# Designing a nanobody against proteic killer suppression protein

The site on this bacterial protein poses a problem of mixed chemistry. A helical face sets small and nonpolar side chains among charged ones, and a neighboring strand presents backbone groups alongside acidic residues. A binder has to cover the nonpolar surface while accommodating polar groups that would otherwise be satisfied by water.

Target sequence: MQRKDRQAARKLEYVDLAVQLEDLKVPPGNRLHPLSGNRQGQHAISINDQWRICFRFEGGDAYEVEVCDYH

Starting nanobody (VHH), 126 residues: QVQLQESGGGLVAAGGSLRLSCAASGNISSIFFVGWYRQAPGKERELVASILTESLTKYADSVKGRFTISRDNAKNTVYLAMASLKPEDTAVYYCAASVTIKRLSAYGPEEDYKYWGQGTQVTVSS

Folding the sequences together gives this model.
Amino acid sequence: MQRKDRQAARKLEYVDLAVQLEDLKVPPGNRLHPLSGNRQGQHAISINDQWRICFRFEGGDAYEVEVCDYH
Amino acid sequence: QVQLQESGGGLVAAGGSLRLSCAASGNISSIFFVGWYRQAPGKERELVASILTESLTKYADSVKGRFTISRDNAKNTVYLAMASLKPEDTAVYYCAASVTIKRLSAYGPEEDYKYWGQGTQVTVSS
Repeated sequence: MQRKDRQAARKLEYVDLAVQLEDLKVPPGNRLHPLSGNRQGQHAISINDQWRICFRFEGGDAYEVEVCDYH
Repeated sequence: QVQLQESGGGLVAAGGSLRLSCAASGNISSIFFVGWYRQAPGKERELVASILTESLTKYADSVKGRFTISRDNAKNTVYLAMASLKPEDTAVYYCAASVTIKRLSAYGPEEDYKYWGQGTQVTVSS
């Protein structure tokens, strides 16, 4: 079983349950942060050291959600 | 780009079993979740099952308890094990992969899937 898949499922649940972006600051392991460059306007939370969930958060929902590489 | 190739279809008697495979290649690290769809002649394409992880799966009501979706990430392959097959299961089965969910609260519709295989025919004889 891939550890990334279980971690990804839990992180998606956090994003789905959030009513505002600041909810995602907890737990601190989420490492919520804004993105820049070609992803400006998006945010991310960590899945693990290599992968994160990237999304645009608006109105209590997440848009254009995907798994992205840290680099 | 991601390429998907289905295999394992064929002709089987009612009550029989088949296992479909969907092998992924290319830039597969970006795949978010995988689904199986089917389309019978003259009908709309419909979701059969989808999988993000072994624990996060969805099934159409018509196949619950008979079909199982599973994932082998070491082989980059998703399987659909089909048991207790009925003539109504006759269709072309398509594998599809999502890399993006447009809106998380409404995830899983057909438009979330960017990559599609060519399909494999399953025919269940009475």

All structures here are computer models, and every outcome is a prediction scored from them, not a measurement. Residues are numbered sequentially along each chain, without an antibody numbering scheme.

At the start, the binder's CDR3 pairs its backbone with target A62, E64 and V65. CDR2 lies against the helical face, and F32 of CDR1 spans helix and strand. Each trial alters the best design so far, called the parent.

## 1. R103→S

R103→S, in CDR3, is predicted to destabilize the complex greatly. The arginine forms a salt bridge with target D61 and lies against Y63. Serine has neither the charge nor the reach to do the same, which may explain the loss, although the variant cannot be placed reliably on the target. The parent stays.

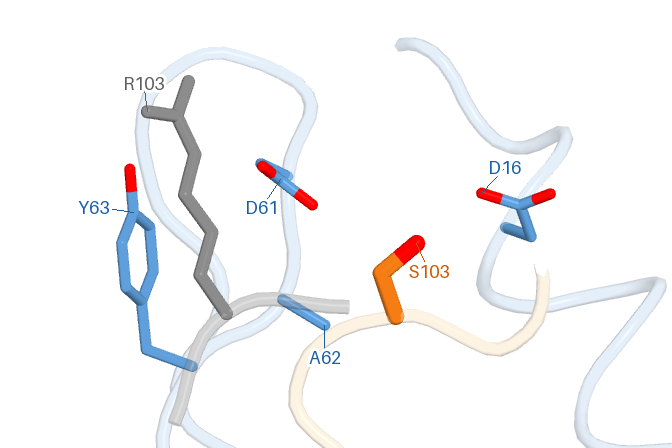
R103→S near target D61 and Y63, with the variant laid onto the parent's pose (old side chain gray, new one orange, target residues blue). Only one of the repeated predictions is pictured each time, with dashes for its possible hydrogen bonds; only those that persist from model to model count as bonds in the text.

## 2. F32→D

With F32→D in CDR1, the modelled interface deteriorates severely. The phenyl ring covers target L12, V65, E66 and V67, whereas the aspartate variant finds no dependable binding orientation. A carboxylate is probably costly among nonpolar side chains and next to the like charge of E66. F32 remains.

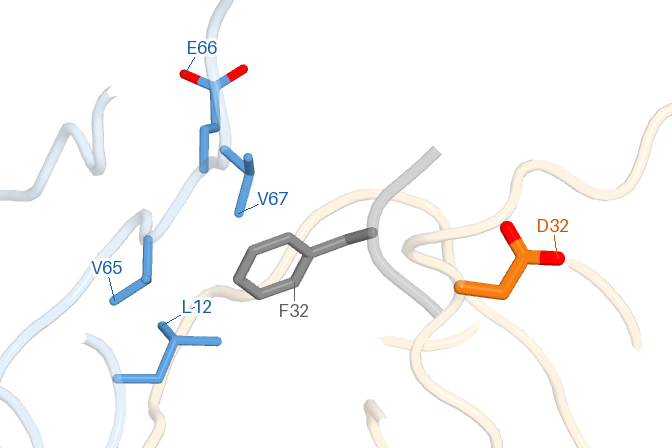
F32→D with target L12, V65, E66 and V67.

## 3. T53→F

T53→F, in CDR2, is predicted to bind better. Threonine rests on target D5, while phenylalanine reaches A8, A9 and L12. Binder L104 also gains contact with L12. The two alanines leave room on the helix surface, and a larger nonpolar group plausibly fills it. This design becomes the parent.

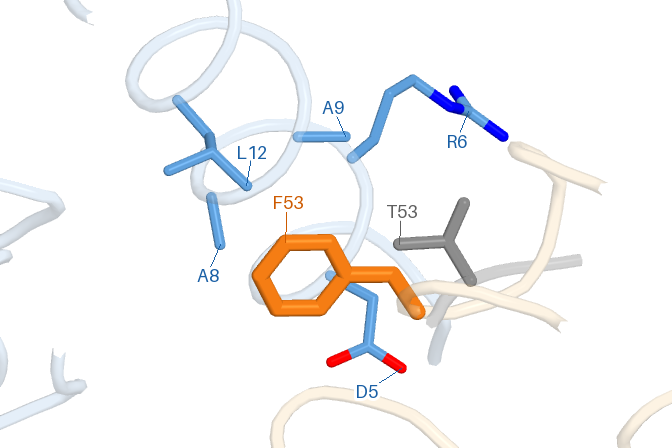
T53→F beside target D5, R6, A8, A9 and L12.

## 4. L56→K

The modelled interface improves with L56→K in CDR2. In the parent, the leucine has no consistent partner, and the lysine only grazes target E13. Elsewhere, binder F32, N73 and I101 gain contacts with target L12, Q2 and V65, respectively. A positive charge may suit this acidic neighborhood, but so faint a contact does not establish the cause. K56 is carried forward.

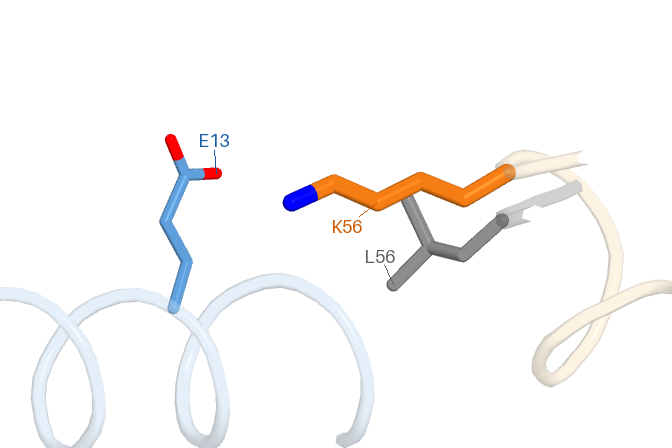
L56→K near target E13.

## 5. S30→W, F32→L and F53→I

Combining S30→W and F32→L in CDR1 with F53→I in CDR2 gives a design that is superior by the score. S30 hardly reaches target V67, whereas tryptophan lies against K4, A8, W51 and V67. L32 gives up the contact with target L12 and only brushes V65, E66 and V67. I53 covers the same D5, A8, A9 and L12 as the parent's phenylalanine.

Binder K56 now forms a salt bridge with target D16, while salt bridges from binder E54 to R6 and binder R71 to D5 disappear. The broad indole contact could help, but this trial cannot apportion the credit. All three changes enter the parent.

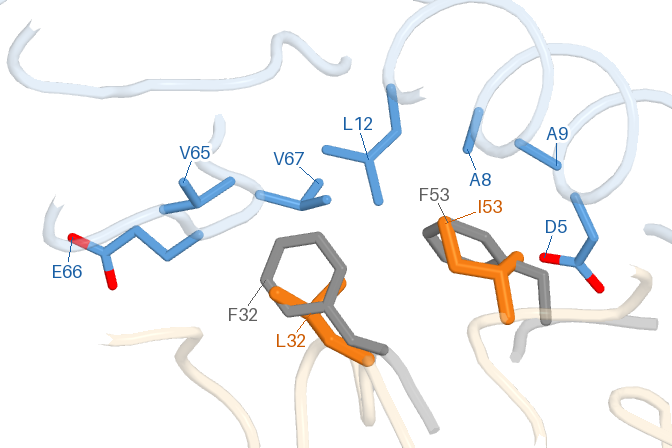
F53→I and F32→L with target D5, A8, A9, L12 and V65 to V67.

## 6. W30→P, R103→Y and S105→H

W30→P in CDR1, with R103→Y and S105→H in CDR3, is predicted to bind far worse. Proline keeps target W51 and V67 but loses K4 and A8. Tyrosine still meets Y63 but forfeits the salt bridge to D61. Histidine retains the serine's hydrogen bonding to D61 and adds bonds to D16. The lost coverage and charge pairing may outweigh these additions, though the effects cannot be separated. None is kept.

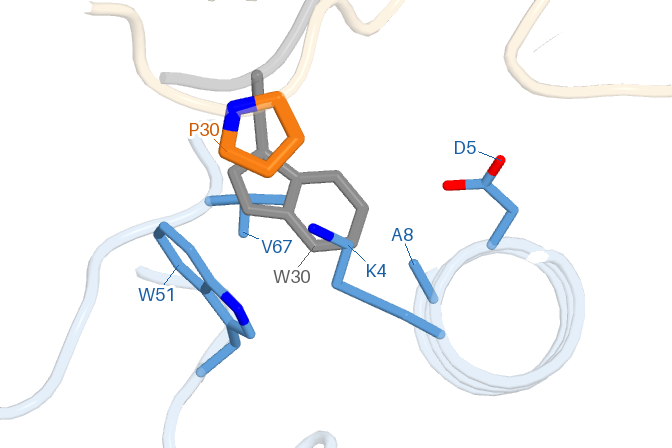
W30→P with target K4, D5, A8, W51 and V67.

## 7. I53→T

I53→T, restoring the starting residue, is inferior by the score. Isoleucine spans target D5, A8, A9 and L12, but threonine reaches only A9. Both are branched at the beta carbon, so the difference probably lies in isoleucine's greater length and nonpolar surface. I53 stays.

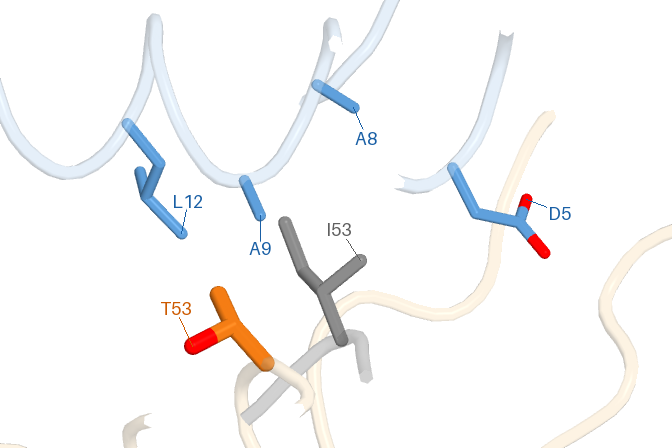
I53→T against target D5, A8, A9 and L12.

## 8. L32→Y

L32→Y is predicted to destabilize the complex. In place of leucine's light touch on the strand, tyrosine presses on target E66 and hydrogen-bonds to the backbone of V67, and the binder shifts. CDR2 gains contacts with target E13 and D16, but binder L52 loses L12, I53 loses A8, and N73 loses its hydrogen bond to D5. Accommodating the ring seems to disturb the fit along the helix. The parent is unchanged.

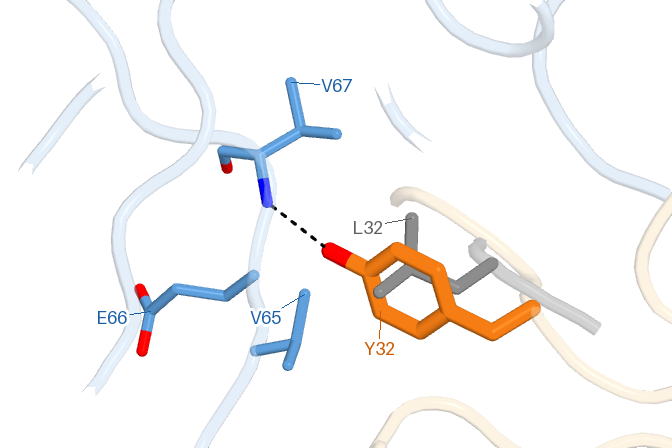
L32→Y beside target V65, E66 and V67.

## 9. L52→V, I53→N and V99→P

The modelled interface deteriorates sharply under L52→V and I53→N in CDR2 plus V99→P in CDR3. The shorter valine scarcely reaches target L12, on which leucine rests. Asparagine trades the isoleucine's helix coverage for a hydrogen bond to the D5 backbone. Position 99 skims target V65 and E66 either way, while binder I101 stops packing against V65. Reduced nonpolar contact is a likely cause, but no single change can be blamed. The set is dropped.

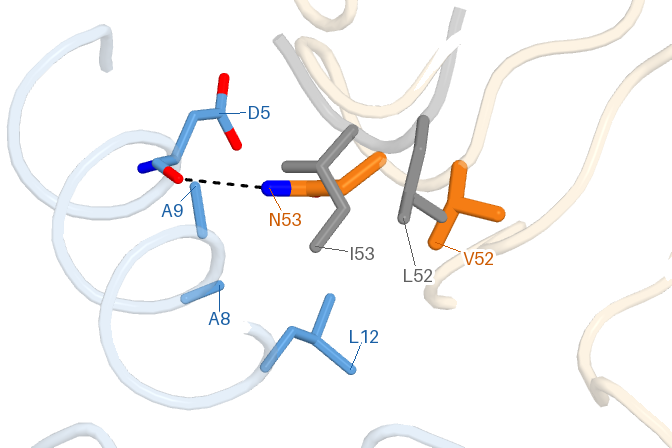
I53→N and L52→V with target D5, A8, A9 and L12.

## 10. S105→P

S105→P is predicted to bind much worse. Serine hydrogen-bonds to target D61 through both backbone and side chain, while proline only brushes D16 and D61. Neighboring binder contacts rearrange, with L104 moving its packing from target A62 to V65. Proline has no backbone NH or hydroxyl to offer and restricts the loop, which probably accounts for the penalty. Serine is retained.

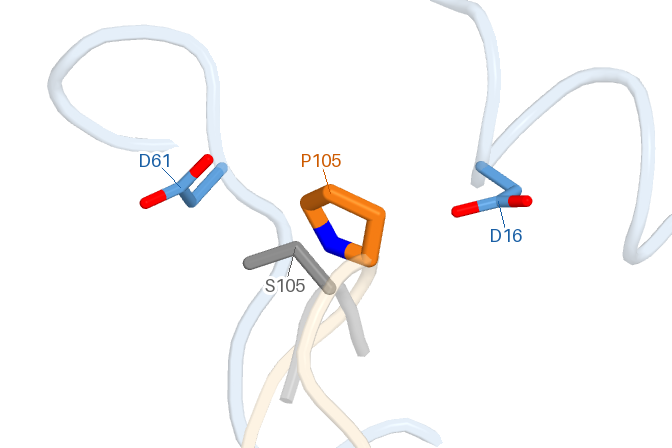
S105→P near target D16 and D61.

## 11. W30→Y, L104→W and S105→K

Together, W30→Y, L104→W and S105→K leave the design about level by the score. Y30 loses target A8 and W51 but hydrogen-bonds to D5. W104 keeps the leucine's contacts with L12, V15, D16 and A62, adding V65 and a hydrogen bond to D16. K105 preserves the backbone bond to D61, while its other hydrogen bond goes to the G60 backbone. Binder L52 loses target L12, and the salt bridge from K56 to D16 breaks. Gains and losses may cancel, and the parent stands.

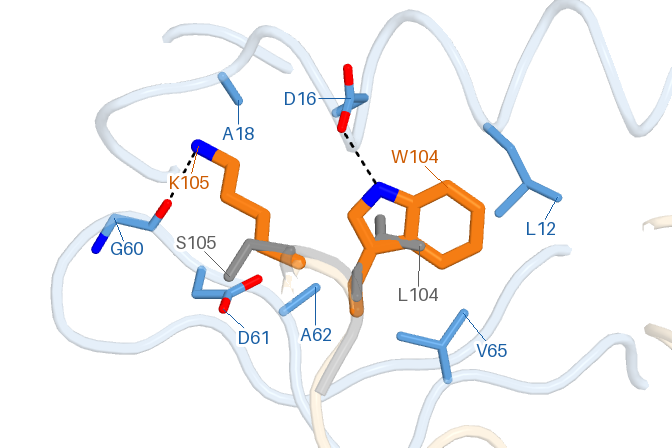
L104→W and S105→K with target L12, D16, G60, D61, A62 and V65.

## 12. L32→F

L32→F, a return to the starting residue, is far inferior by the score. Phenylalanine sits more firmly than leucine on target V65, E66 and V67, so the contacts do not explain the result. Since tyrosine also fares worse, an aromatic ring here may fit poorly once binder W30 and I53 are present. L32 stays.

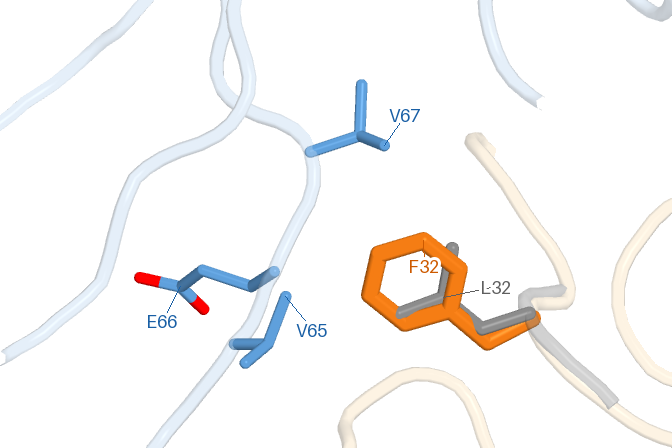
L32→F against target V65, E66 and V67.

## 13. K56→R

K56→R leaves predicted binding essentially unchanged. Lysine pairs with target D16, and arginine bridges both E13 and D16. Binder W30 also picks up contact with target D5. Either cation appears adequate, perhaps because water competes for the additional salt bridge. The parent keeps lysine.

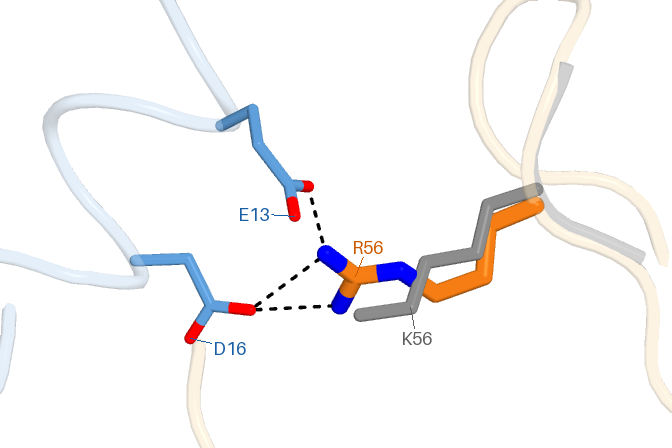
K56→R with target E13 and D16.

## 14. I53→A, R103→F and S105→N

The combination of I53→A, R103→F and S105→N is predicted to destabilize the complex severely. No trustworthy pose emerges, so the new contacts are unknown. Alanine is probably too short to span target D5 to L12, phenylalanine cannot form a salt bridge with D61, and asparagine alters that residue's other hydrogen-bonding partner. Any of these could contribute, and all are discarded.

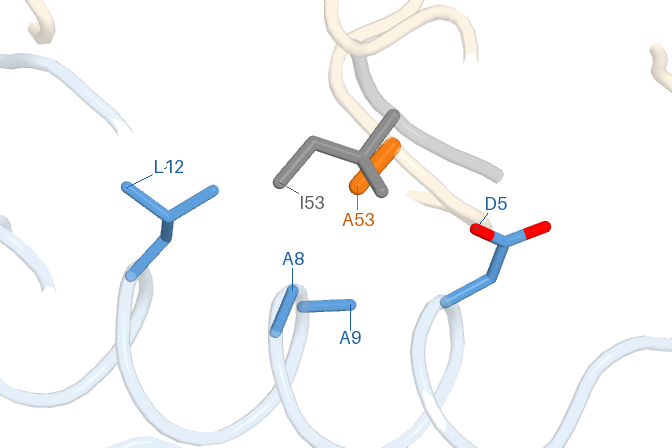
I53→A with target D5, A8, A9 and L12.

## 15. L52→F

With L52→F, the modelled interface deteriorates. Both side chains rest on target L12, so the ring gains no new partner. Binder K56 loses its salt bridge to D16, N73 stops packing on D5, and T100 trades packing on E66 for a hydrogen bond there and contact with E64. The extra bulk may unsettle CDR2. Leucine is retained.

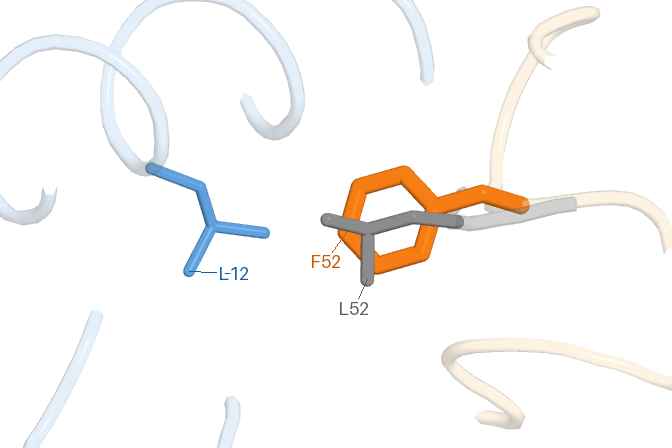
L52→F against target L12.

## 16. I53→N

I53→N alone is predicted to bind far worse. Of target D5, A8, A9 and L12, asparagine contacts only A9. Binder W30 also loses A8, and N73 loses its hydrogen bond to D5. A polar amide seems poorly suited to this patch, and this change could account for much of the decline in trial 9. The parent stays.

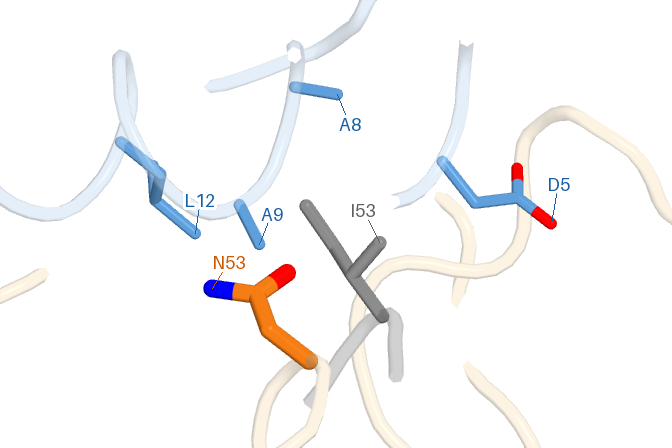
I53→N beside target D5, A8, A9 and L12.

## The resulting design

The best design comes from trial 5 and differs from the start by S30→W, F32→L, T53→I and L56→K. It is far superior to the start by the score, though its modelled interface carries only moderate confidence.

Final sequence: QVQLQESGGGLVAAGGSLRLSCAASGNISWILFVGWYRQAPGKERELVASILIESKTKYADSVKGRFTISRDNAKNTVYLAMASLKPEDTAVYYCAASVTIKRLSAYGPEEDYKYWGQGTQVTVSS

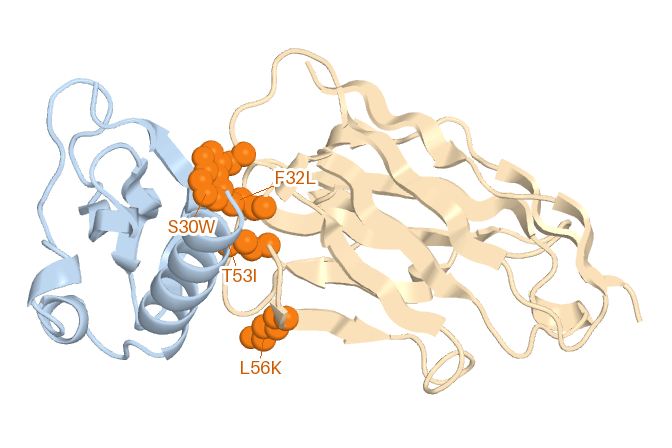
The final complex, with the target pale blue, the binder pale orange and the side chains that differ from the start as orange spheres.

## What this target wants

On the helical face, the predictions favor nonpolar coverage: isoleucine at binder position 53 over target A8, A9 and L12, and leucine at 52 against L12. Lysine or arginine at 56 suits target E13 and D16. Tryptophan at 30 covers K4, A8, W51 and V67, although its contribution is never isolated. Alongside these residues, leucine is preferred at 32.

Along the strand, the favored models retain backbone pairing through binder I101, K102 and L104, with the L104 side chain on target L12 and V15. Target D61 is met by arginine at 103 and hydrogen bonds from serine at 105.

The predictions argue against short polar residues at 53, aspartate at 32, aromatic rings at 32 or 52 in the final setting, loss of the arginine at 103, and proline at 105.